The target is a DUF1573 domain-containing protein from Capnocytophaga canis, and the sequence used here may be just one domain of it.

Target sequence: MSYKYFLIFLFLLISCQEKKTKTGSVKQASRSVEYEVSEGVLEPKRNRIKIQNVKKGERLVQRFILSNTGTEMVRILGNDASCNCTEVLISKKEIQPTDTISVQMIIETSDKEVGNHNVNTVLTTNGKQKFYNLEIDFTVVTND

Its binding site lies mostly across β-strands, where hydrophobic side chains sit among polar and charged ones, with loops contributing at the edges. The binder is an antibody Fv, numbered sequentially along each chain.

Starting design: VH: EVQLVESGGGLVQPGGSLRLSCAASGFTFSDYAMHWVRQAPGKGLEWVAAIDPDDGLTYYADSVKGRFTISADTSKNTAYLQMNSLRAEDTAVYYCSRGSNPGGLDVWGQGTLVTVSS VL: DIQMTQSPSSLSASVGDRVTITCRASQDISYLLAWYQQKPGKAPKLLIYSIRIRQSGVPSRFSGSRSGTDFTLTISSLQPEDFATYYCQQDYDTPYTFGQGTKVEIK

Folding the sequences together gives this model.
């Protein structure tokens, strides 16, 4: 269930408590922002890449291209990678109609066992489709 | 072996036309954007044009817009640069190159020389 | 158009020297910056993409970094084969512009 639209200001006026606020425990206000649903549509050229014969310890780097094929600007609100071994770089957060973005995944494989692996990142957007999953399947082999 | 080979360069008079070709081998041609980059004698690199073979969209440097046309024939694994209304300042070695998935132009041809002179 | 301004235009250095080349973008280009090496009479060779990621086969003495819109290529210990001209390029937006180049010469 999404929030009703509201703003929480720095002053914490709503959450103030009588005696406990005198001890200096006033909490920093947090702001909840709900973005209006955009008619923007991100279209990845591919959402899944498969890489064979990755040598253990090799840094694996792959780039995904997404285009906004919709009629409005779409905003990327965040990303979550499945593994802390993965760094994600995103070229733009606001994508105008007809524009593209690059999403680069950089995977450190030093702690990966020999065999098959899957890592992913999920992009969160303000579009009608809120979530986009970008996946890399890879096979780790021993060093010769 | 991944390879790009340019051809079609030569001597042409101002106002003339040439078509350059870039034959690709050793990789899936339709997976990569193709670029043309030129270098005038004794000068630096200048990006000229690119084509995304998936959607056919083309992009040009301002110095060549309206005069040059990039195209690709995926059935022949070949990119082309049609150069019209050539000027002396178009004299350069023309390289084709491949846009890598992770980034950068990772494969380059040997270049073909275009000389525009009376 | 995004302008890429390299400095210096040329430098002289000895084998073993640390060499630093700077490229300034006229606007934010995110991580979309590459470096190339070119020897006389040869096609350019990709060294680094995405600011700091070395292309396969490129020695570890080559590194890249960023501070804001200033991008730096560093050669930690110059080797005889590193005397060449170096170019940066942005691939953030078309036209995908190059810097004007930095020539590294024998001192």
């Amino acid at each position: 269930m999404s929030y009703k639209y509201f703003l929480i200001f720095l002053f914490l006026l709503i959450s103030c408590q009588e005696k406990k606020t005198k001890t200096g425990s006033v909490k920093q206000a947090s702001r909840s922002v709900e973005y209006e649903v955009s008619e923007g549509v991100l279209e990845p050229k591919r959402n899944r890449i498969k890489i064979q014969n990755v040598k253990k310890g090799e840094r694996l780097v792959q780039r995904f291209i997404l285009s906004n094929t919709g009629t409005e600007m779409v905003r990327i609100l965040g990303n979550d990678a499945s593994c802390n071994c993965t760094e994600v770089l995103i070229s733009k957060k606001e994508i105008q109609p007809t524009d593209t973005i690059s999403v680069q995944m950089i995977i450190e494989t030093s702690d990966k066992e020999v065999g098959n692996h899957n890592v992913n990142t999920v992009l969160t957007t303000n579009g009608k489709q809120k979530f986009y999953n970008l996946e890399i399947d890879f096979t780790v082999v021993t060093n010769d | 072996e991944v390879q790009l080979v340019e051809s079609g360069g030569g001597l042409v008079q101002p106002g003339g036309s040439l078509r350059l070709s870039c034959a690709a081998s050793g990789f899936t041609f339709s997976d990569y954007a193709m670029h043309w980059v030129r270098q005038a004698p004794g000068k630096g690199l200048e990006w000229v044009a690119a084509i995304d073979p998936d959607d056919g969209l083309t992009y040009y440097a301002d110095s060549v817009k309206g005069r040059f046309t990039i195209s690709a024939d995926t059935s022949k694994n070949t990119a082309y640069l049609q150069m019209n209304s050539l000027r002396a300042e178009d004299t350069a070695v023309y390289y084709c190159s491949r846009g890598s998935n992770p980034g950068g132009l990772d494969v380059w041809g040997q270049g073909t020389l275009v000389t525009v002179s009376s | 158009d995004i302008q890429m301004t390299q400095s210096p235009s040329s430098l002289s250095a000895s084998v073993g020297d640390r060499v630093t080349i700077t490229c300034r973008a006229s606007q934010d280009i995110s991580y979309l910056l590459a470096w190339y090496q070119q020897k006389p009479g040869k096609a350019p060779k990709l060294l680094i993409y995405s600011i700091r990621i070395r292309q396969s086969g490129v020695p570890s003495r080559f590194s890249g970094s960023r501070s804001g819109t200033d991008f730096t290529l560093t050669i930690s210990s110059l080797q005889p084969e590193d005397f060449a001209t170096y170019y940066c390029q942005q691939d953030y937006d078309t036209p995908y512009t190059f810097g004007q180049g930095t020539k590294v010469e024998i001192k």

All structures here are computed, and every effect on binding is inferred from how the modelled interface rates, with nothing measured.

In the starting model, the light chain lies against target V61, I106 and the stretch from L89 to K92, while CDR-H3 meets V61, R63 and Q104. Salt bridges join heavy-chain D52 to target K45, light-chain R52 to target E87, and light-chain D91 to target R63. Each variant is made from the running best, initially this design, and compared with it.

Light-chain S50->N, in CDR-L2, is predicted to be very harmful. The serine hydrogen-bonds to target Q104, whereas the asparagine variant cannot be placed on the target with confidence. An amide can form hydrogen bonds too, so the likely trouble is geometry: its polar atoms sit farther out than the serine hydroxyl. The starting design stays.

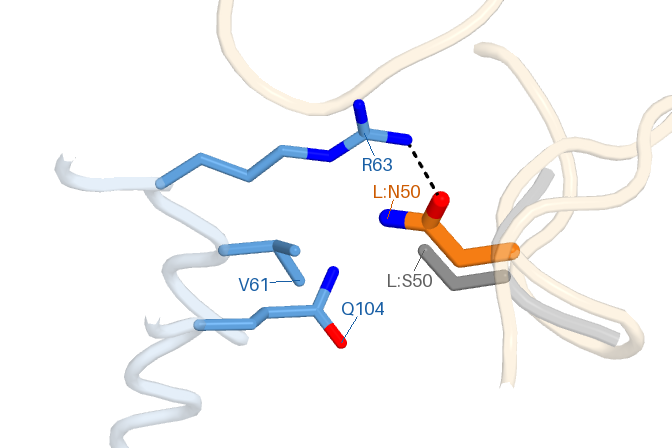
Light-chain S50->N beside target V61, R63 and Q104, with the old side chain gray, the new one orange and target residues blue. Only one of the repeated predictions is pictured each time, with dashes for its possible hydrogen bonds; a bond that most other predictions lack is treated as absent in the text.

Heavy-chain N101->K, in CDR-H3, is expected to reduce affinity sharply. The asparagine rests against target R63 and hydrogen-bonds to its backbone. With lysine, no reliable binding pose emerges. It probably cannot reproduce that short-range bond, and it also brings a positive charge toward an arginine.

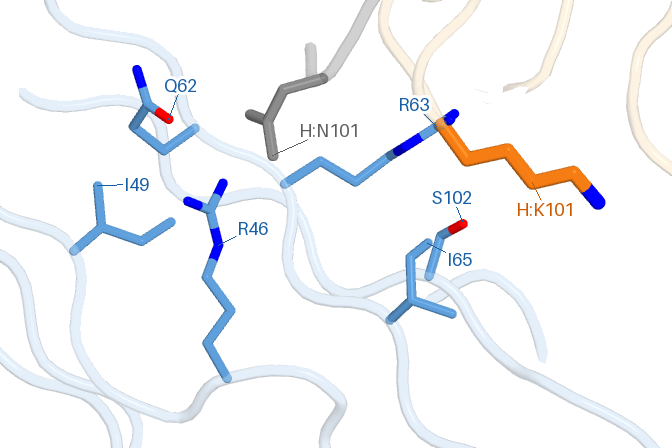
Heavy-chain N101->K overlaid on the earlier design's pose, near target R46, Q62, R63 and I65.

With light-chain I53->L, in CDR-L2, the modelled interface improves. Both side chains pack against target V61 and I106, although the binder shifts its pose. The partners are the same, so the contacts alone do not explain the gain. Leucine branches one carbon farther from the backbone and may fit this hydrophobic patch more comfortably. This variant becomes the running best.

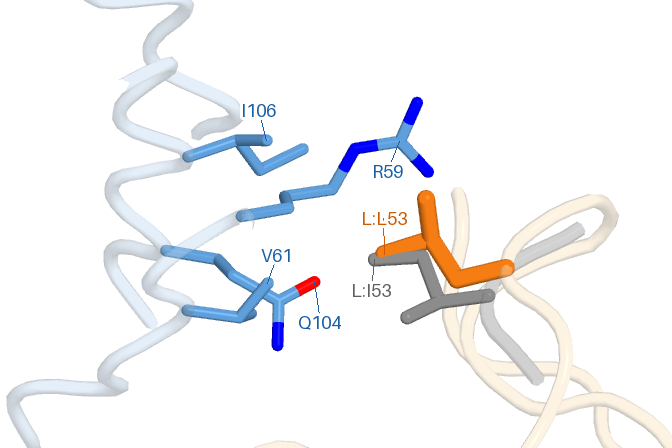
Light-chain I53->L with target R59, V61, Q104 and I106.

Heavy-chain N101->G makes the modelled interface deteriorate badly. Glycine removes the side chain that lay against target R63, and the complex no longer has a dependable arrangement. It adds neither charge nor bulk, which suggests that the asparagine contributes something of its own. Extra flexibility in CDR-H3 may add to the cost.

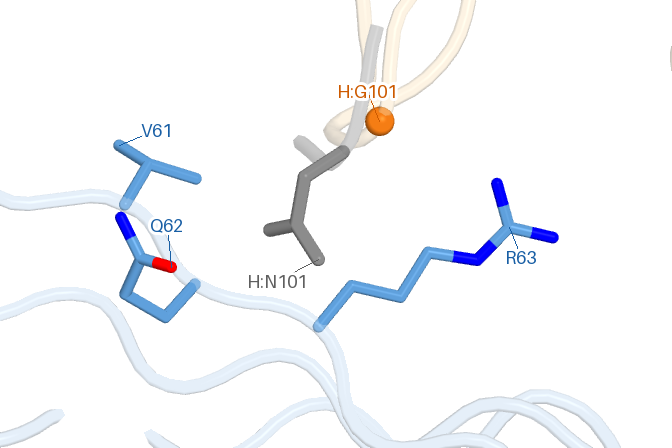
Heavy-chain N101->G near target V61, Q62 and R63.

Light-chain S30->Q, in CDR-L1, is predicted to do substantial harm. In the running best, this serine sits against target S91 and hydrogen-bonds to its backbone. The glutamine variant leaves the docking uncertain. A close approach to the target's main chain plausibly suits a short hydroxyl side chain and leaves little room for a long amide.

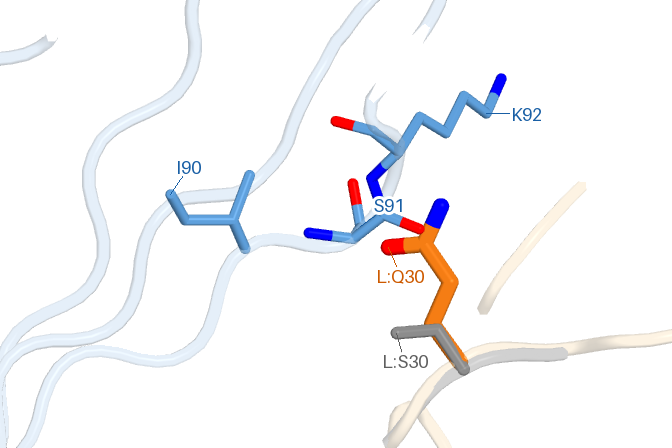
Light-chain S30->Q superimposed on the earlier design's pose, beside target I90, S91 and K92.

A large drop in affinity is expected from light-chain L32->D, also in CDR-L1. The leucine only grazes target R63, S91 and S102, yet with aspartate no convincing complex forms. One might imagine an acid pairing with R63, but light-chain D91 already does that. Such slight contacts do not explain the loss; perhaps the leucine supports the loop, or a carboxylate is costly to bury here.

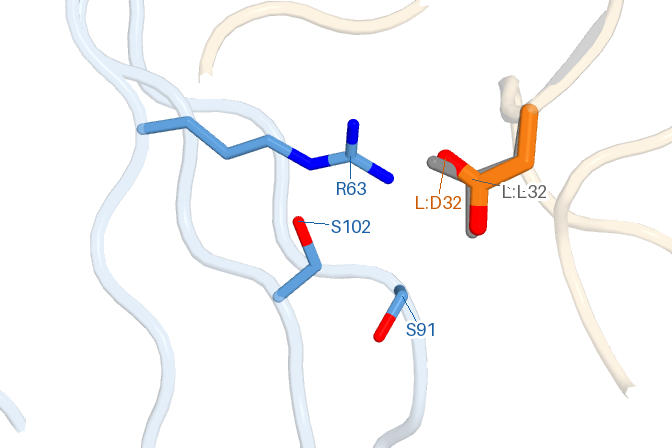
Light-chain L32->D laid onto the earlier design's pose, with target R63, S91 and S102.

The modelled interface deteriorates severely with light-chain L53->V. Leucine covers target V61 and I106, while the valine variant finds no well-defined pose. Valine is a carbon smaller than both leucine and the original isoleucine, and may fail to reach across the patch. Hydrophobicity alone seems insufficient, and L53 is retained.

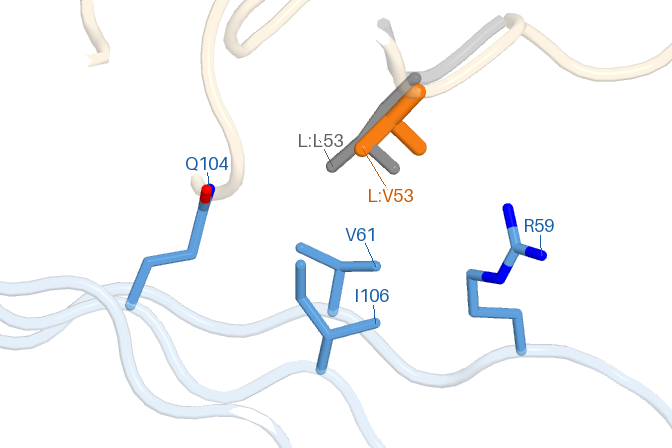
Light-chain L53->V facing target R59, V61, Q104 and I106.

Light-chain S50->T is predicted to be helpful. Threonine keeps the hydrogen bond to target Q104, while the one from light-chain Y31 to target S102 drops out in this comparison. Unlike asparagine, threonine holds a hydroxyl at the same reach as serine, and its extra methyl may steady that group or fill a little space. The running best now carries T50 alongside L53.

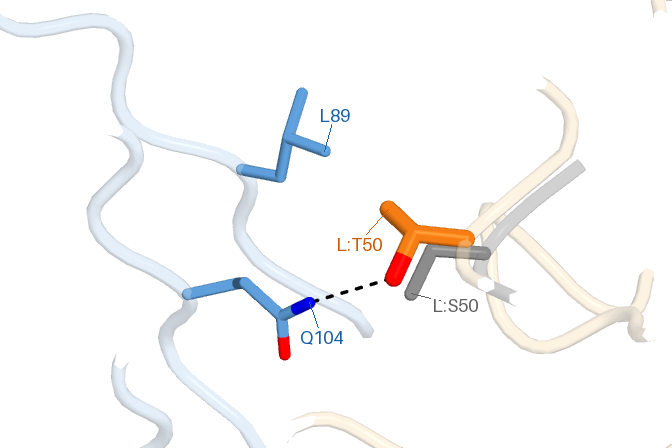
Light-chain S50->T with target L89 and Q104.

Light-chain Y31->K, in CDR-L1, is expected to reduce affinity greatly. The tyrosine spreads over target L89, I90, S91, S102 and Q104, and its hydrogen bond to the S102 backbone, evidently intermittent, shows up again here. Lysine gives no trustworthy placement of the binder. A flexible, charged chain is probably a poor replacement for a flat ring on this surface.

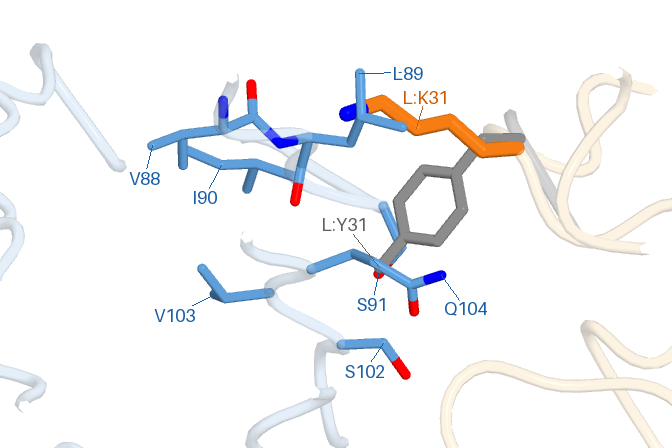
Light-chain Y31->K overlaid on the earlier design's pose, among target L89, I90, S91, S102 and Q104.

For light-chain Y31->T, the prediction is strongly harmful. The ring's broad contact with the target, from L89 to S91 and across to Q104, gives way to an unresolved binding mode. Threonine offers a hydroxyl, but is presumably too short to put it where tyrosine does or to cover the same area.

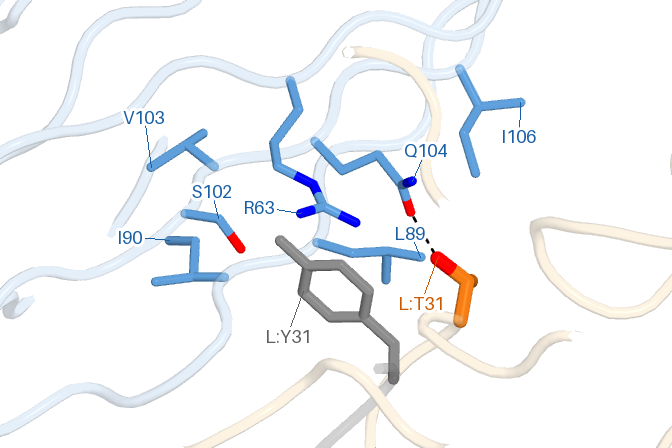
Light-chain Y31->T near target L89, I90, S102 and Q104.

Heavy-chain N101->H causes a marked deterioration of the modelled interface. Histidine makes only glancing contact with target R63 and loses the asparagine's hydrogen bond to its backbone. Elsewhere, light-chain T50 gains packing against target Q104 and light-chain Y31 bonds to target S102, but these do not compensate. Taken with lysine and glycine, this suggests that the position depends on the size and bonding geometry of asparagine.

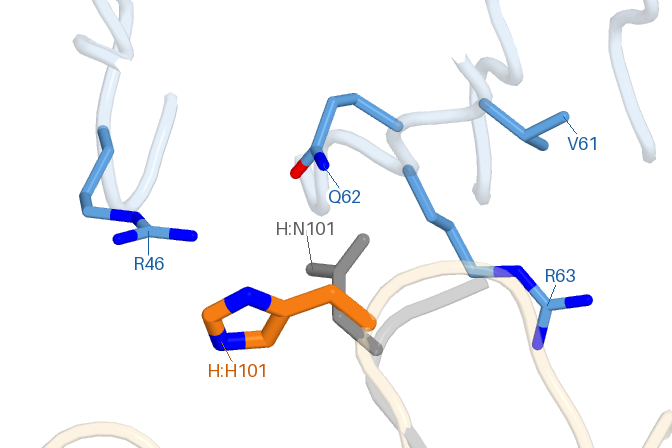
Heavy-chain N101->H with target R46, V61, Q62 and R63.

Light-chain Y31->F is expected to enhance affinity. Phenylalanine gives up the hydrogen bond to the target S102 backbone but preserves the packing on L89, I90, S91, S102 and Q104. Heavy-chain N101 also picks up a contact with target Q62. Since lysine and threonine fare so poorly, the ring appears to be what matters, and the tyrosine hydroxyl may not repay the cost of shedding its water. F31 joins the running best.

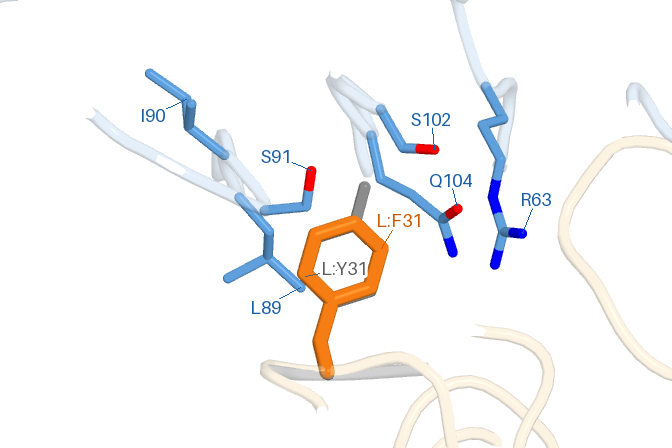
Light-chain Y31->F, with the old binder laid onto the new pose, against target L89, I90, S91, S102 and Q104.

Heavy-chain S100->K, in CDR-H3, is predicted to be harmful. Neither residue makes a lasting contact with the target, but the pose moves. Heavy-chain P102 gains packing against target Q62 and Q104 while losing its backbone hydrogen bond to Q104. The effect looks indirect, perhaps a rearrangement of the loop that trades a well-aligned bond for less useful contacts. The serine is kept.

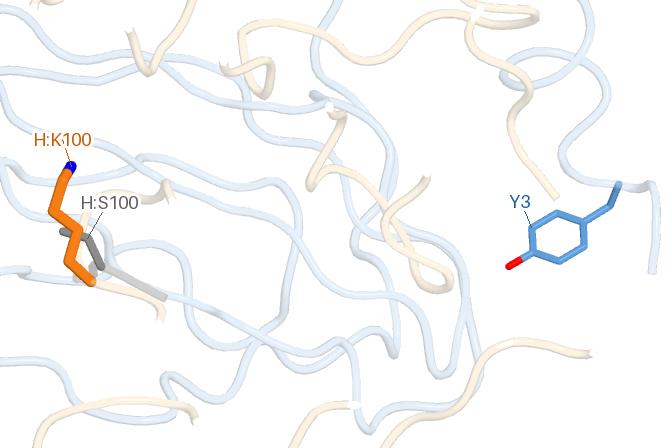
Heavy-chain S100->K, shown with target Y3.

Light-chain T94->S, in CDR-L3, is predicted to be harmless, with no clear benefit either. The pose shifts, but neither threonine nor serine engages the target consistently, so the missing methyl probably has little to act on. The running best is unchanged.

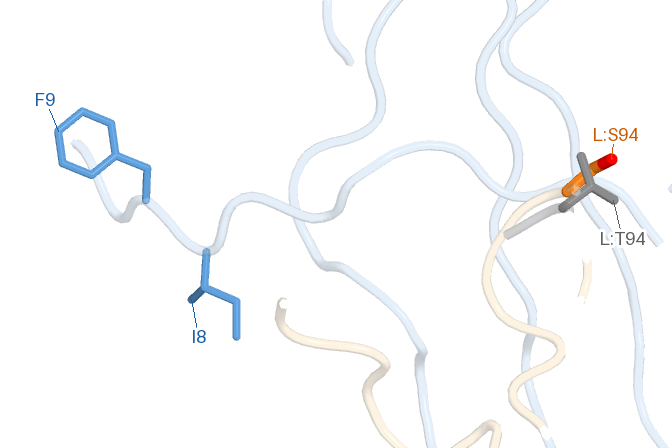
Light-chain T94->S, shown with target I8 and F9.

The best design overall combines light-chain I53->L, S50->T and Y31->F with the original heavy chain. Its modelled interface is much better than the starting one, though the prediction is only moderately confident.

Final design: VH: EVQLVESGGGLVQPGGSLRLSCAASGFTFSDYAMHWVRQAPGKGLEWVAAIDPDDGLTYYADSVKGRFTISADTSKNTAYLQMNSLRAEDTAVYYCSRGSNPGGLDVWGQGTLVTVSS VL: DIQMTQSPSSLSASVGDRVTITCRASQDISFLLAWYQQKPGKAPKLLIYTIRLRQSGVPSRFSGSRSGTDFTLTISSLQPEDFATYYCQQDYDTPYTFGQGTKVEIK

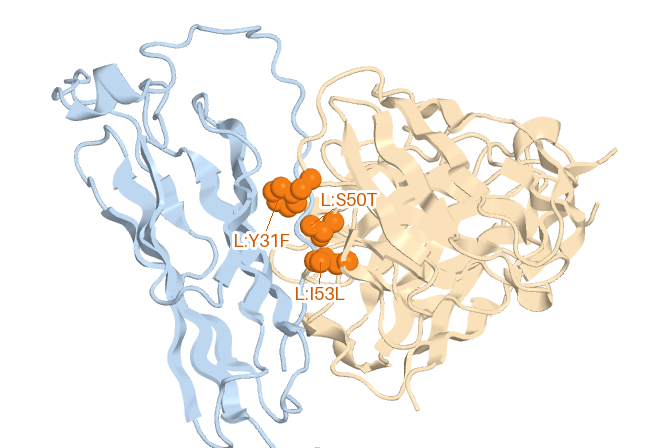
The whole final complex, with the target pale blue, the binder pale orange and the side chains that differ from the start as orange spheres.

For this target, the predictions favor closely fitted hydrophobic packing supported by short polar side chains. Light-chain position 31 wants an aromatic ring over the surface formed by target L89 to S91, S102 and Q104, with phenylalanine the best of those tried. Light-chain position 53 prefers leucine against target V61 and I106, and light-chain position 50 a small hydroxyl for target Q104, preferably threonine. Heavy-chain N101 is best kept for the target R63 backbone, as are light-chain S30 beside target S91 and light-chain L32 at the fringe of the contact.

Around these, the final model pairs heavy-chain D52 and D55 with target K45, heavy-chain D54 with target K4, light-chain D91 with target R63, and light-chain R52 with target E87, despite the nearby like charge of target R59. Heavy-chain P102 and light-chain Y49 pack on target V61, and light-chain Y92 on target K92. None of these binder positions was varied, so their importance remains untested.

The predictions argue against swapping the small hydroxyls at light-chain 30 and 50 for amides, shrinking light-chain 53 to valine, removing the ring at light-chain 31, replacing heavy-chain N101, or adding charge at light-chain 32 or heavy-chain 100. What they favor are small refinements of shape that preserve the packing and the hydrogen bonds to target R63 and Q104.